Client: The target is an AlpA family transcriptional regulator from Oxalobacteraceae: MTTTKKFLRLPAVIEATGWSRATIWRKVKAGVLPAPIPIGPKSIAWDAEEIAQWQQRCIDARRGVA

The starting antibody Fv, numbered sequentially along each chain, is: VH: EVQLVQSGAELKKPGESLKISCKASGYDFLDNVIVWVRQMPGEGLEWMGSIYPRDSLTRYSLSFEGRVTFSVDKSTTTAYLQWSSLKVSDSAIYYCARNIDRESGDLYFDPWGQGTLVTVSS VL: DIVMTQSPSSLSASVGDRVTITCRASQSIGNELNWYQQKPGKAPKVLIYAASSLQSGIPSRFSGSGSGSHFTLTISSLQPEDFATYYCQEAYSPYTHTFGQGTKVEIK

Predicted complex (target, then binder):
């Protein structure tokens, strides 16, 4: 059970997506990947649940293409 | 030829609902983000937000969050913009556009739909 | 949101004139700036992307320059079909994509 949300930094998002740093930023700016959350003046992170939901949507889209 | 063709002009009263469409053709609809842009009479262009058709991931400008809903129909390659309750201040031209996503990192809107004029008056 | 400020708001020019329009971003956006042309009653169309890259099919009299927070669109020799409103737009933000307020180019 958790009472706090898990945030992912860019290296973890690289691992979760299999995309390069450049691709992640392009996909975020395009509206394909969920946008990060500002956690400080020059600091950002992703909500781990939003990334997990994105992964699930990718998996679900495979079923729709079969 | 890549095209976005929007539904026709609408004349509505305050409080009515509305759903306008943007039919895409000539490209891979599922893999390209659709953006919505408002242009109020005599004014400039205003980014409303976007939808990714593959999974319906939406992003709304703060001004439009809770005011409009974006949706897609994958089988007809059509994007929709809808209001549950129109206001007179919603009177504008609404454009859809494809957000080009180049591997070089370039992002821009091409092509644009022809626009849908929405007039809300009592 | 990144505020995009264009100047001038409007200008009058003659066919053959060199026209320069500027766009300033409220923060540095690298080269991630686009220019669009919109004629009355028509949808916008992209002219320039990535600050200086000319879109396919756009005449070479259009050029873009700048980086960081200051950008220009130049029309080297204004043609009758160039009388329109021009918009800059930032493609930098992960959250929104803001337009400038527009610059109307009119026949003198």
């Amino acid at each position: 059970m958790t009472t706090t949300k898990k945030f992912l930094r860019l290296p973890a998002v690289i691992e979760a997506t299999g995309w390069s740093r450049a691709t992640i930023w392009r996909k975020v700016k395009a509206g394909v990947l969920p946008a990060p959350i500002p956690i400080g003046p020059k600091s950002i992170a992703w909500d781990a649940e939003e990334i997990a939901q994105w992964q699930q949507r990718c998996i679900d889209a495979r079923r729709g293409v079969a | 030829e890549v095209q976005l063709v929007q539904s026709g002009a609408e004349l509505k009263k305050p409080g009515e609902s509305l759903k306008i469409s943007c039919k895409a053709s000539g490209y891979d609809f599922l893999d390209n983000v659709i953006v919505w842009v408002r242009q109020m009479p005599g004014e400039g262009l205003e980014w409303m937000g976007s939808i990714y058709p593959r999974d319906s991931l939406t992003r709304y400008s703060l001004s439009f969050e809770g005011r409009v809903t974006f949706s897609v129909d994958k089988s007809t390659t059509t994007a929709y913009l809808q209001w549950s309750s129109l206001k007179v201040s919603d009177s504008a031209i609404y454009y859809c556009a494809r957000n080009i996503d180049r591997e070089s990192g370039d992002l821009y809107f091409d092509p644009w739909g022809q626009g849908t004029l929405v007039t809300v008056s009592s | 949101d990144i505020v995009m400020t264009q100047s001038p708001s409007s200008l009058s020019a003659s066919v053959g004139d060199r026209v320069t329009i500027t766009c300033r971003a409220s923060q540095s956006i690298g080269n991630e700036l686009n220019w669009y042309q919109q004629k009355p009653g028509k949808a916008p169309k992209v002219l320039i992307y990535a600050a200086s890259s000319l879109q396919s099919g756009i005449p070479s009299r259009f050029s873009g320059s700048g980086s960081g927070s200051h950008f220009t669109l130049t029309i080297s020799s204004l043609q009758p079909e160039d009388f329109a409103t021009y918009y800059c737009q930032e493609a930098y933000s992960p959250y929104t994509h803001t337009f400038g307020q527009g610059t109307k180019v009119e026949i003198k």

How does it sit?

Consultant: Heavy-chain CDR3 meets the target's basic helix around R26 and K29. Heavy-chain CDR2 covers the target's G31–P34 loop and reaches R57 and A61 on another helix. Light-chain residues touch target W25, K29, A35 and P36. Every structure and outcome here is computed, not measured in an assay.

Client: What about heavy-chain R59→S + light-chain Y95→L? The arginine hydrogen-bonds to the backbone of target V28 and L33; the tyrosine touches target A35 and bonds to P36's backbone.

Consultant: The design is a far poorer predicted binder. It has no reliable pose, so lost backbone bonds are only a plausible explanation.

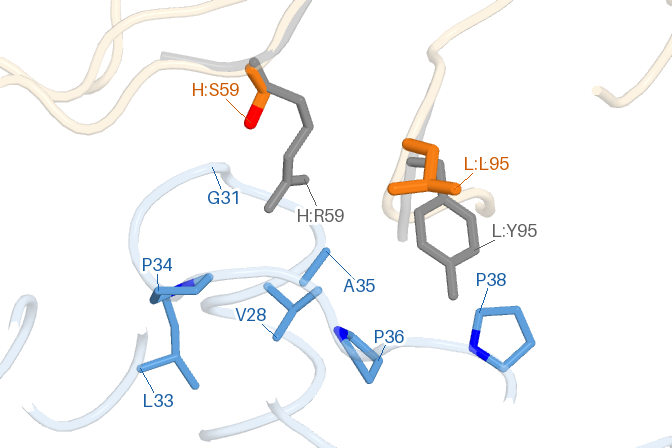
Heavy-chain R59→S + light-chain Y95→L near target V28, L33 and P36, with old side chains gray, new ones orange and target residues blue. These views use one predicted model apiece and draw its polar contacts as dashes; some don't hold up in repeat predictions, and the text doesn't count them.

Client: And light-chain Y95→F alone, at that contact with target A35 and P36?

Consultant: It comes out behind in the prediction. Phenylalanine only grazes target P36, suggesting that the tyrosine hydroxyl's hydrogen bond matters.

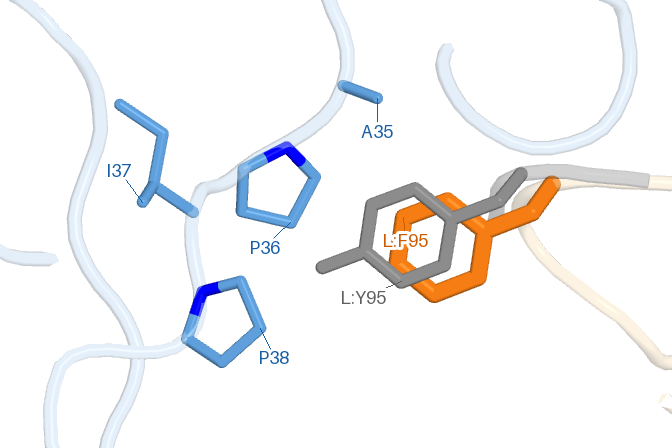
Light-chain Y95→F beside target A35 and P36.

Client: Heavy-chain D101 touches target R26 and A30 and forms salt bridges with R26 and K27. What does D101→K do?

Consultant: It is predicted to be severely damaging, and no dependable pose emerges. The basic helix probably repels lysine where it attracts aspartate.

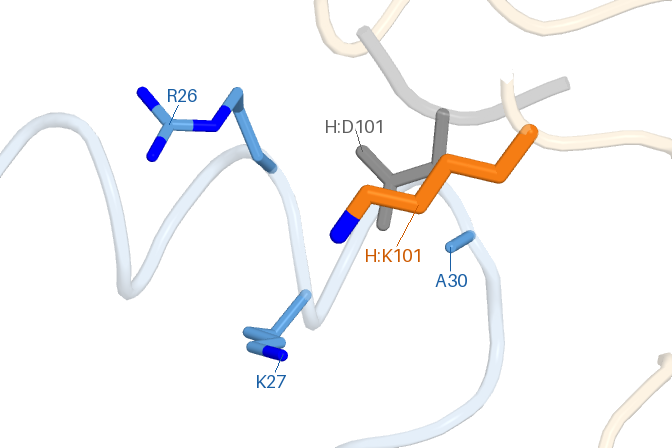
Heavy-chain D101→K near target R26, K27 and A30.

Client: Heavy-chain L57 rests against target L33 and P34. How does L57→Q fare?

Consultant: It comes out far behind in the prediction. Glutamine hydrogen-bonds to the backbone of target G31 and V32, apparently a poor exchange for hydrophobic contact.

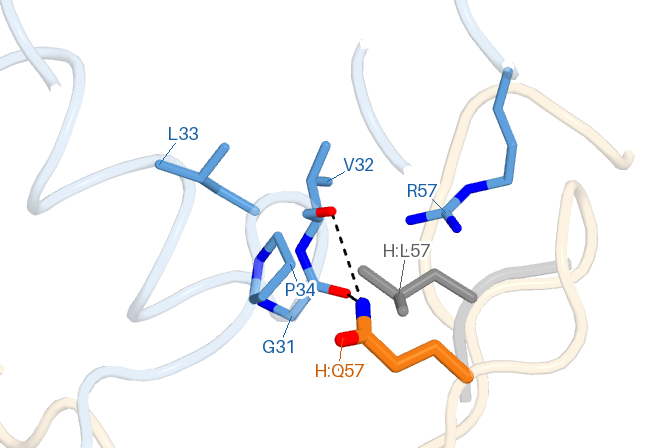
Heavy-chain L57→Q beside target G31 through P34.

Client: What of heavy-chain Y52→F + light-chain Y95→F? The first tyrosine touches target V32, the second A35 and P36.

Consultant: This is a poorer predicted binder. Heavy-chain F52 keeps target V32, while light-chain F95 contacts target A35, P36 and P38 without the hydrogen bond. The light-chain swap, unfavorable alone, could explain the decline.

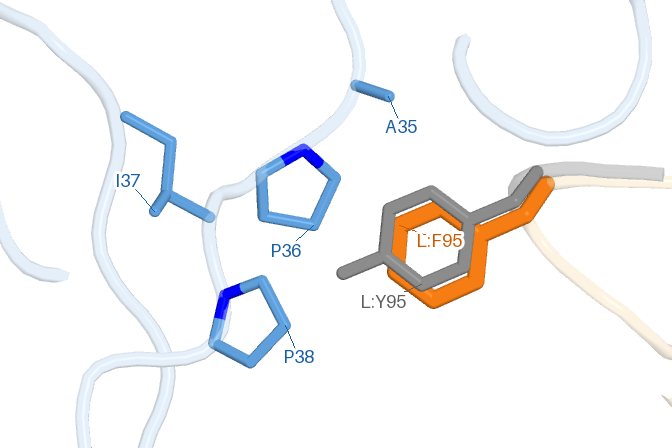
Light-chain Y95→F near target A35, P36 and P38.

Client: And heavy-chain Y52→L + R102→W? The tyrosine meets target V32, and the arginine's backbone bonds to target R26.

Consultant: The pair is predicted to be very damaging. Leucine still reaches target V32, but tryptophan hardly meets R26. The missing aromatic ring at heavy-chain 52, the lost bond or both could be responsible.

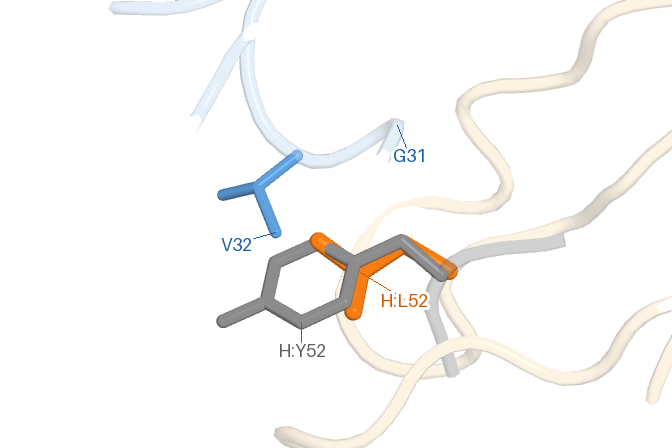
Heavy-chain Y52→L beside target G31 and V32.

Client: How about heavy-chain D55→F + light-chain Y92→R? The aspartate forms a salt bridge with target R57; the tyrosine skims target K29.

Consultant: They are predicted to be tolerated, with no real gain, so the parent sequence stays. Phenylalanine lies against target W54, R57 and C58, its backbone bonding to R57, and arginine skims K29. Contacts lost elsewhere, with target R26, A30 and A61, may offset the added packing.

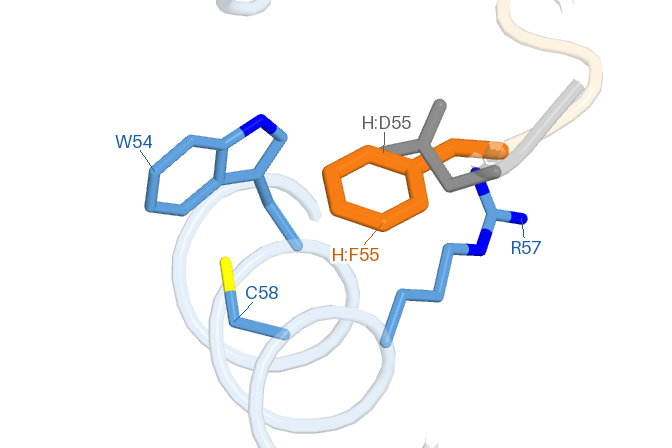
Heavy-chain D55→F near target W54, R57 and C58.

Client: Heavy-chain N99 hydrogen-bonds to the backbone of target A30. What happens with N99→T?

Consultant: It comes out ahead in the prediction and enters the parent sequence. Threonine makes no lasting target contact, though heavy-chain R59 now touches target A35. The contacts don't readily explain the gain.

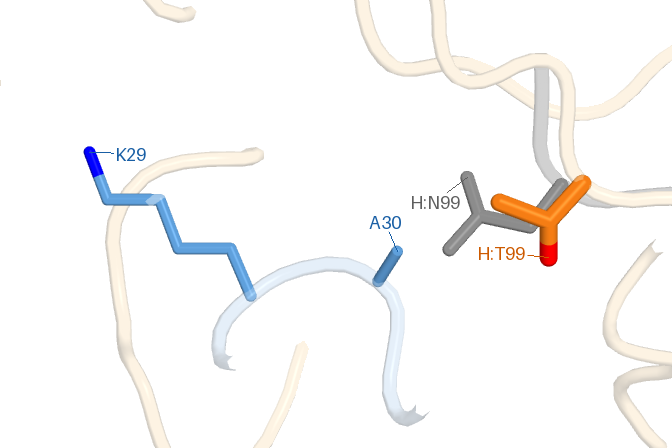
Heavy-chain N99→T near target K29 and A30.

Client: And heavy-chain L107→S + light-chain P94→D? The leucine sits against target K29 and A30, the proline against W25.

Consultant: That makes a much poorer predicted binder, without a trustworthy pose. Turning two nonpolar contacts polar is the likely cost, though their shares are unknown.

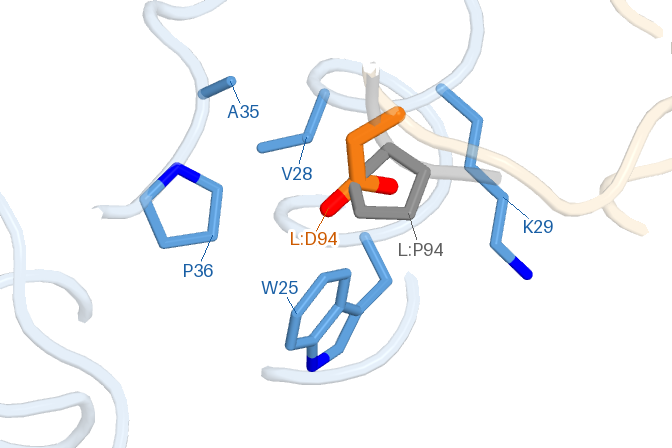
Light-chain P94→D, laid onto the earlier design's pose, near target W25 and K29.

Client: What about heavy-chain R54→F + L57→F? The arginine now just brushes target A61, while the leucine covers L33 and P34.

Consultant: The design is a better predicted binder and becomes the parent sequence. Heavy-chain F54 meets target C58 and A61, and heavy-chain F57 spans target G31 through P34 plus R57, although heavy-chain R59 leaves target A35. Broader hydrophobic coverage probably helps, but neither ring can take sole credit.

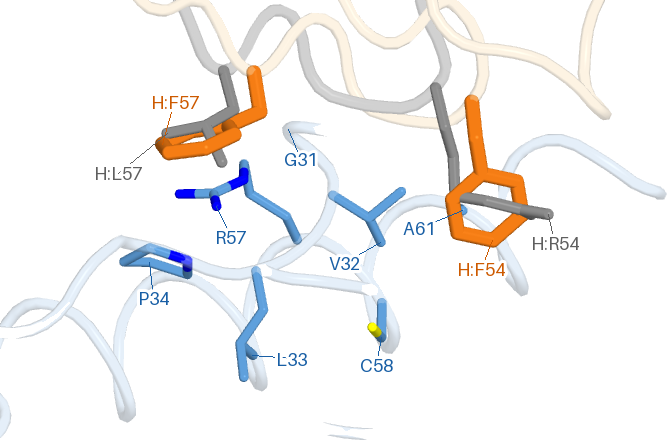
Heavy-chain R54→F + L57→F beside target G31 through P34, C58 and A61.

Client: Light-chain P94 leans on target W25. How does P94→H do?

Consultant: It comes out level in the prediction and isn't kept. Histidine touches target W25, V28 and P36, but light-chain Y95 loses its contact with target A35 and its bond to P36, perhaps cancelling the benefit.

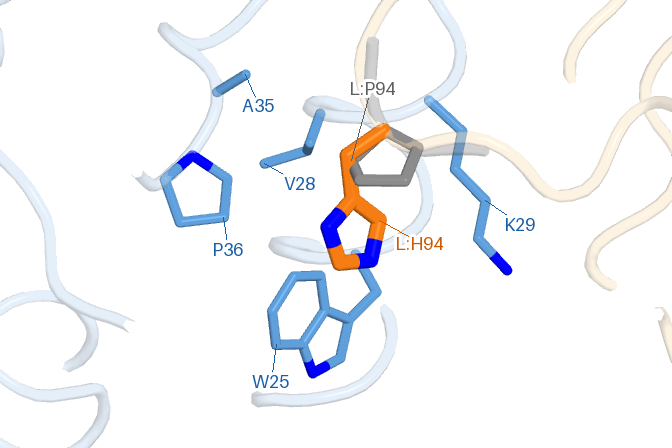
Light-chain P94→H near target W25, V28 and P36.

Client: And heavy-chain D55→L + E103→R? The aspartate pairs with target R57, and the glutamate scarcely reaches target R26.

Consultant: They are predicted to be advantageous, and both join the parent sequence. Leucine nestles against target W54, R57 and C58, while the new arginine stays marginal. The backbones of heavy-chain L55 and S56 bond to target R57, and heavy-chain F57 gains target W54. This fit may outweigh the lost salt bridge, though the charge reversal could also contribute.

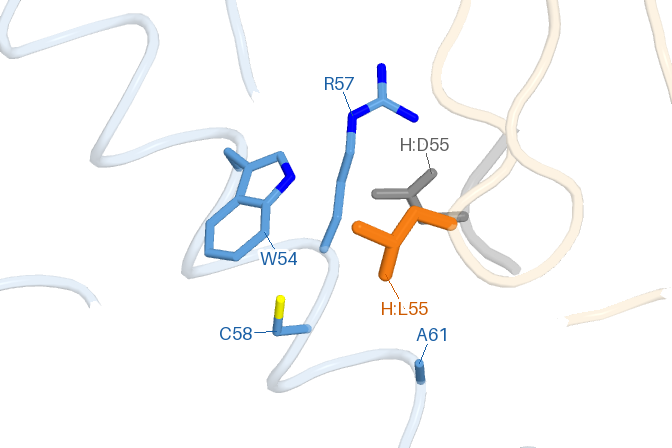
Heavy-chain D55→L beside target W54, R57 and C58.

Client: What of heavy-chain S56→D + F57→K? The serine has that bond to target R57; the phenylalanine covers target G31 through P34 and W54.

Consultant: The pair comes out behind in the prediction. Aspartate keeps the backbone bond, but lysine retains only target V32, P34 and W54. Reduced loop coverage is a plausible cause, despite heavy-chain D101 gaining a salt bridge with target K27.

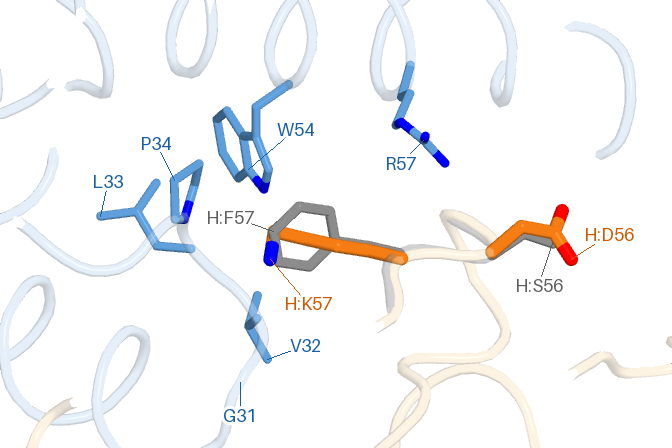
Heavy-chain S56→D + F57→K near target V32, P34, W54 and R57.

Client: How about heavy-chain F57→S + light-chain P94→I, replacing that same ring and the proline on target W25?

Consultant: It is a far poorer predicted binder. Isoleucine reaches target W25, V28, K29 and P36, but serine only grazes the loop, and heavy-chain S56 loses its bond. Removing the ring probably dominates.

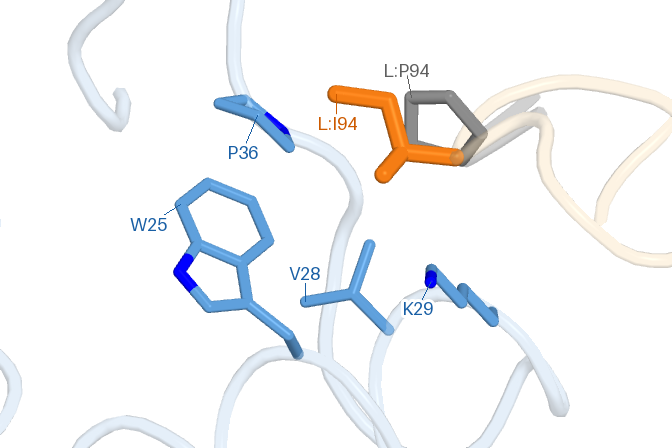
Light-chain P94→I beside target W25, V28, K29 and P36.

Client: And heavy-chain R102→Y + light-chain Y92→I? The present residues merely brush target R26 and K29, respectively.

Consultant: The swaps are predicted to be tolerated, leaving the parent sequence unchanged. The backbones of heavy-chain Y102 and G105 bond to target R26 and K29, respectively, while isoleucine skims target W25 and K29. Neither side chain seems central.

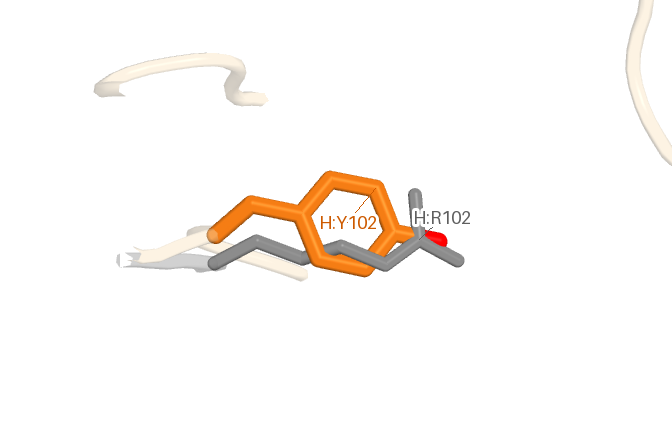
Heavy-chain R102→Y, with no target residue close enough to draw.

Client: What about heavy-chain F57→Q + R102→S, changing the ring on the target's loop and the arginine near target R26?

Consultant: They are predicted to be damaging. Glutamine hydrogen-bonds to target R57 and the new serine's backbone to R26, but the loop packing and heavy-chain S56's bond disappear. Again, polar contacts seem not to replace hydrophobic coverage.

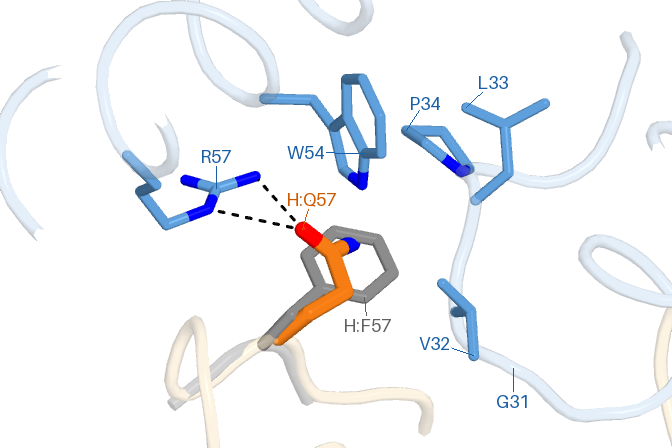
Heavy-chain F57→Q near target G31 through P34, W54 and R57.

Client: Heavy-chain L55 contacts target W54, R57 and C58. What does L55→I do?

Consultant: It is a comparable predicted binder and isn't adopted. Isoleucine keeps those contacts and the backbone bond, so either shape appears to fit, although light-chain P94 slips off target W25.

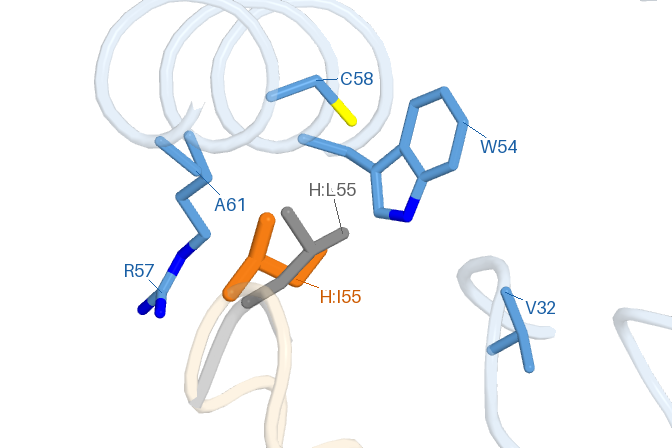
Heavy-chain L55→I beside target W54, R57 and C58.

Client: Which design is best overall?

Consultant: The one carrying heavy-chain R54→F + D55→L + L57→F + N99→T + E103→R, a far better predicted binder than the start, with a confidently modelled interface: VH: EVQLVQSGAELKKPGESLKISCKASGYDFLDNVIVWVRQMPGEGLEWMGSIYPFLSFTRYSLSFEGRVTFSVDKSTTTAYLQWSSLKVSDSAIYYCARTIDRRSGDLYFDPWGQGTLVTVSS VL: DIVMTQSPSSLSASVGDRVTITCRASQSIGNELNWYQQKPGKAPKVLIYAASSLQSGIPSRFSGSGSGSHFTLTISSLQPEDFATYYCQEAYSPYTHTFGQGTKVEIK

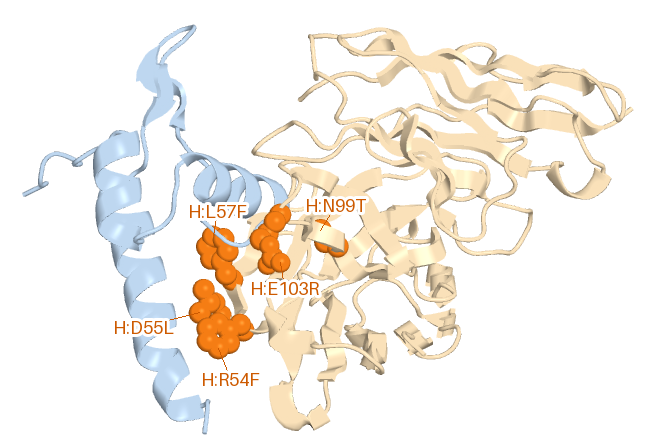
The whole final complex, with the target pale blue, the binder pale orange and side chains that differ from the start as orange spheres.

Client: So what does this target want?

Consultant: The predictions favor a hydrophobic heavy-chain CDR2 over the target's G31–P34 loop and W54–A61 stretch: phenylalanine at heavy-chain 54 and 57, and leucine or isoleucine at 55, though those gains come from paired swaps. They also favor acidic heavy-chain D101 facing target R26, threonine over asparagine at heavy-chain 99, and light-chain Y95 bonding to target P36's backbone.

Heavy-chain Y52, R59 and L107 look worth keeping, for aromatic contact, bonds to the target's backbone and nonpolar packing, although none is changed alone. Light-chain 92 appears permissive. Avoid a positive charge at heavy-chain 101, small or polar residues at heavy-chain 57, and removing the hydroxyl from light-chain Y95.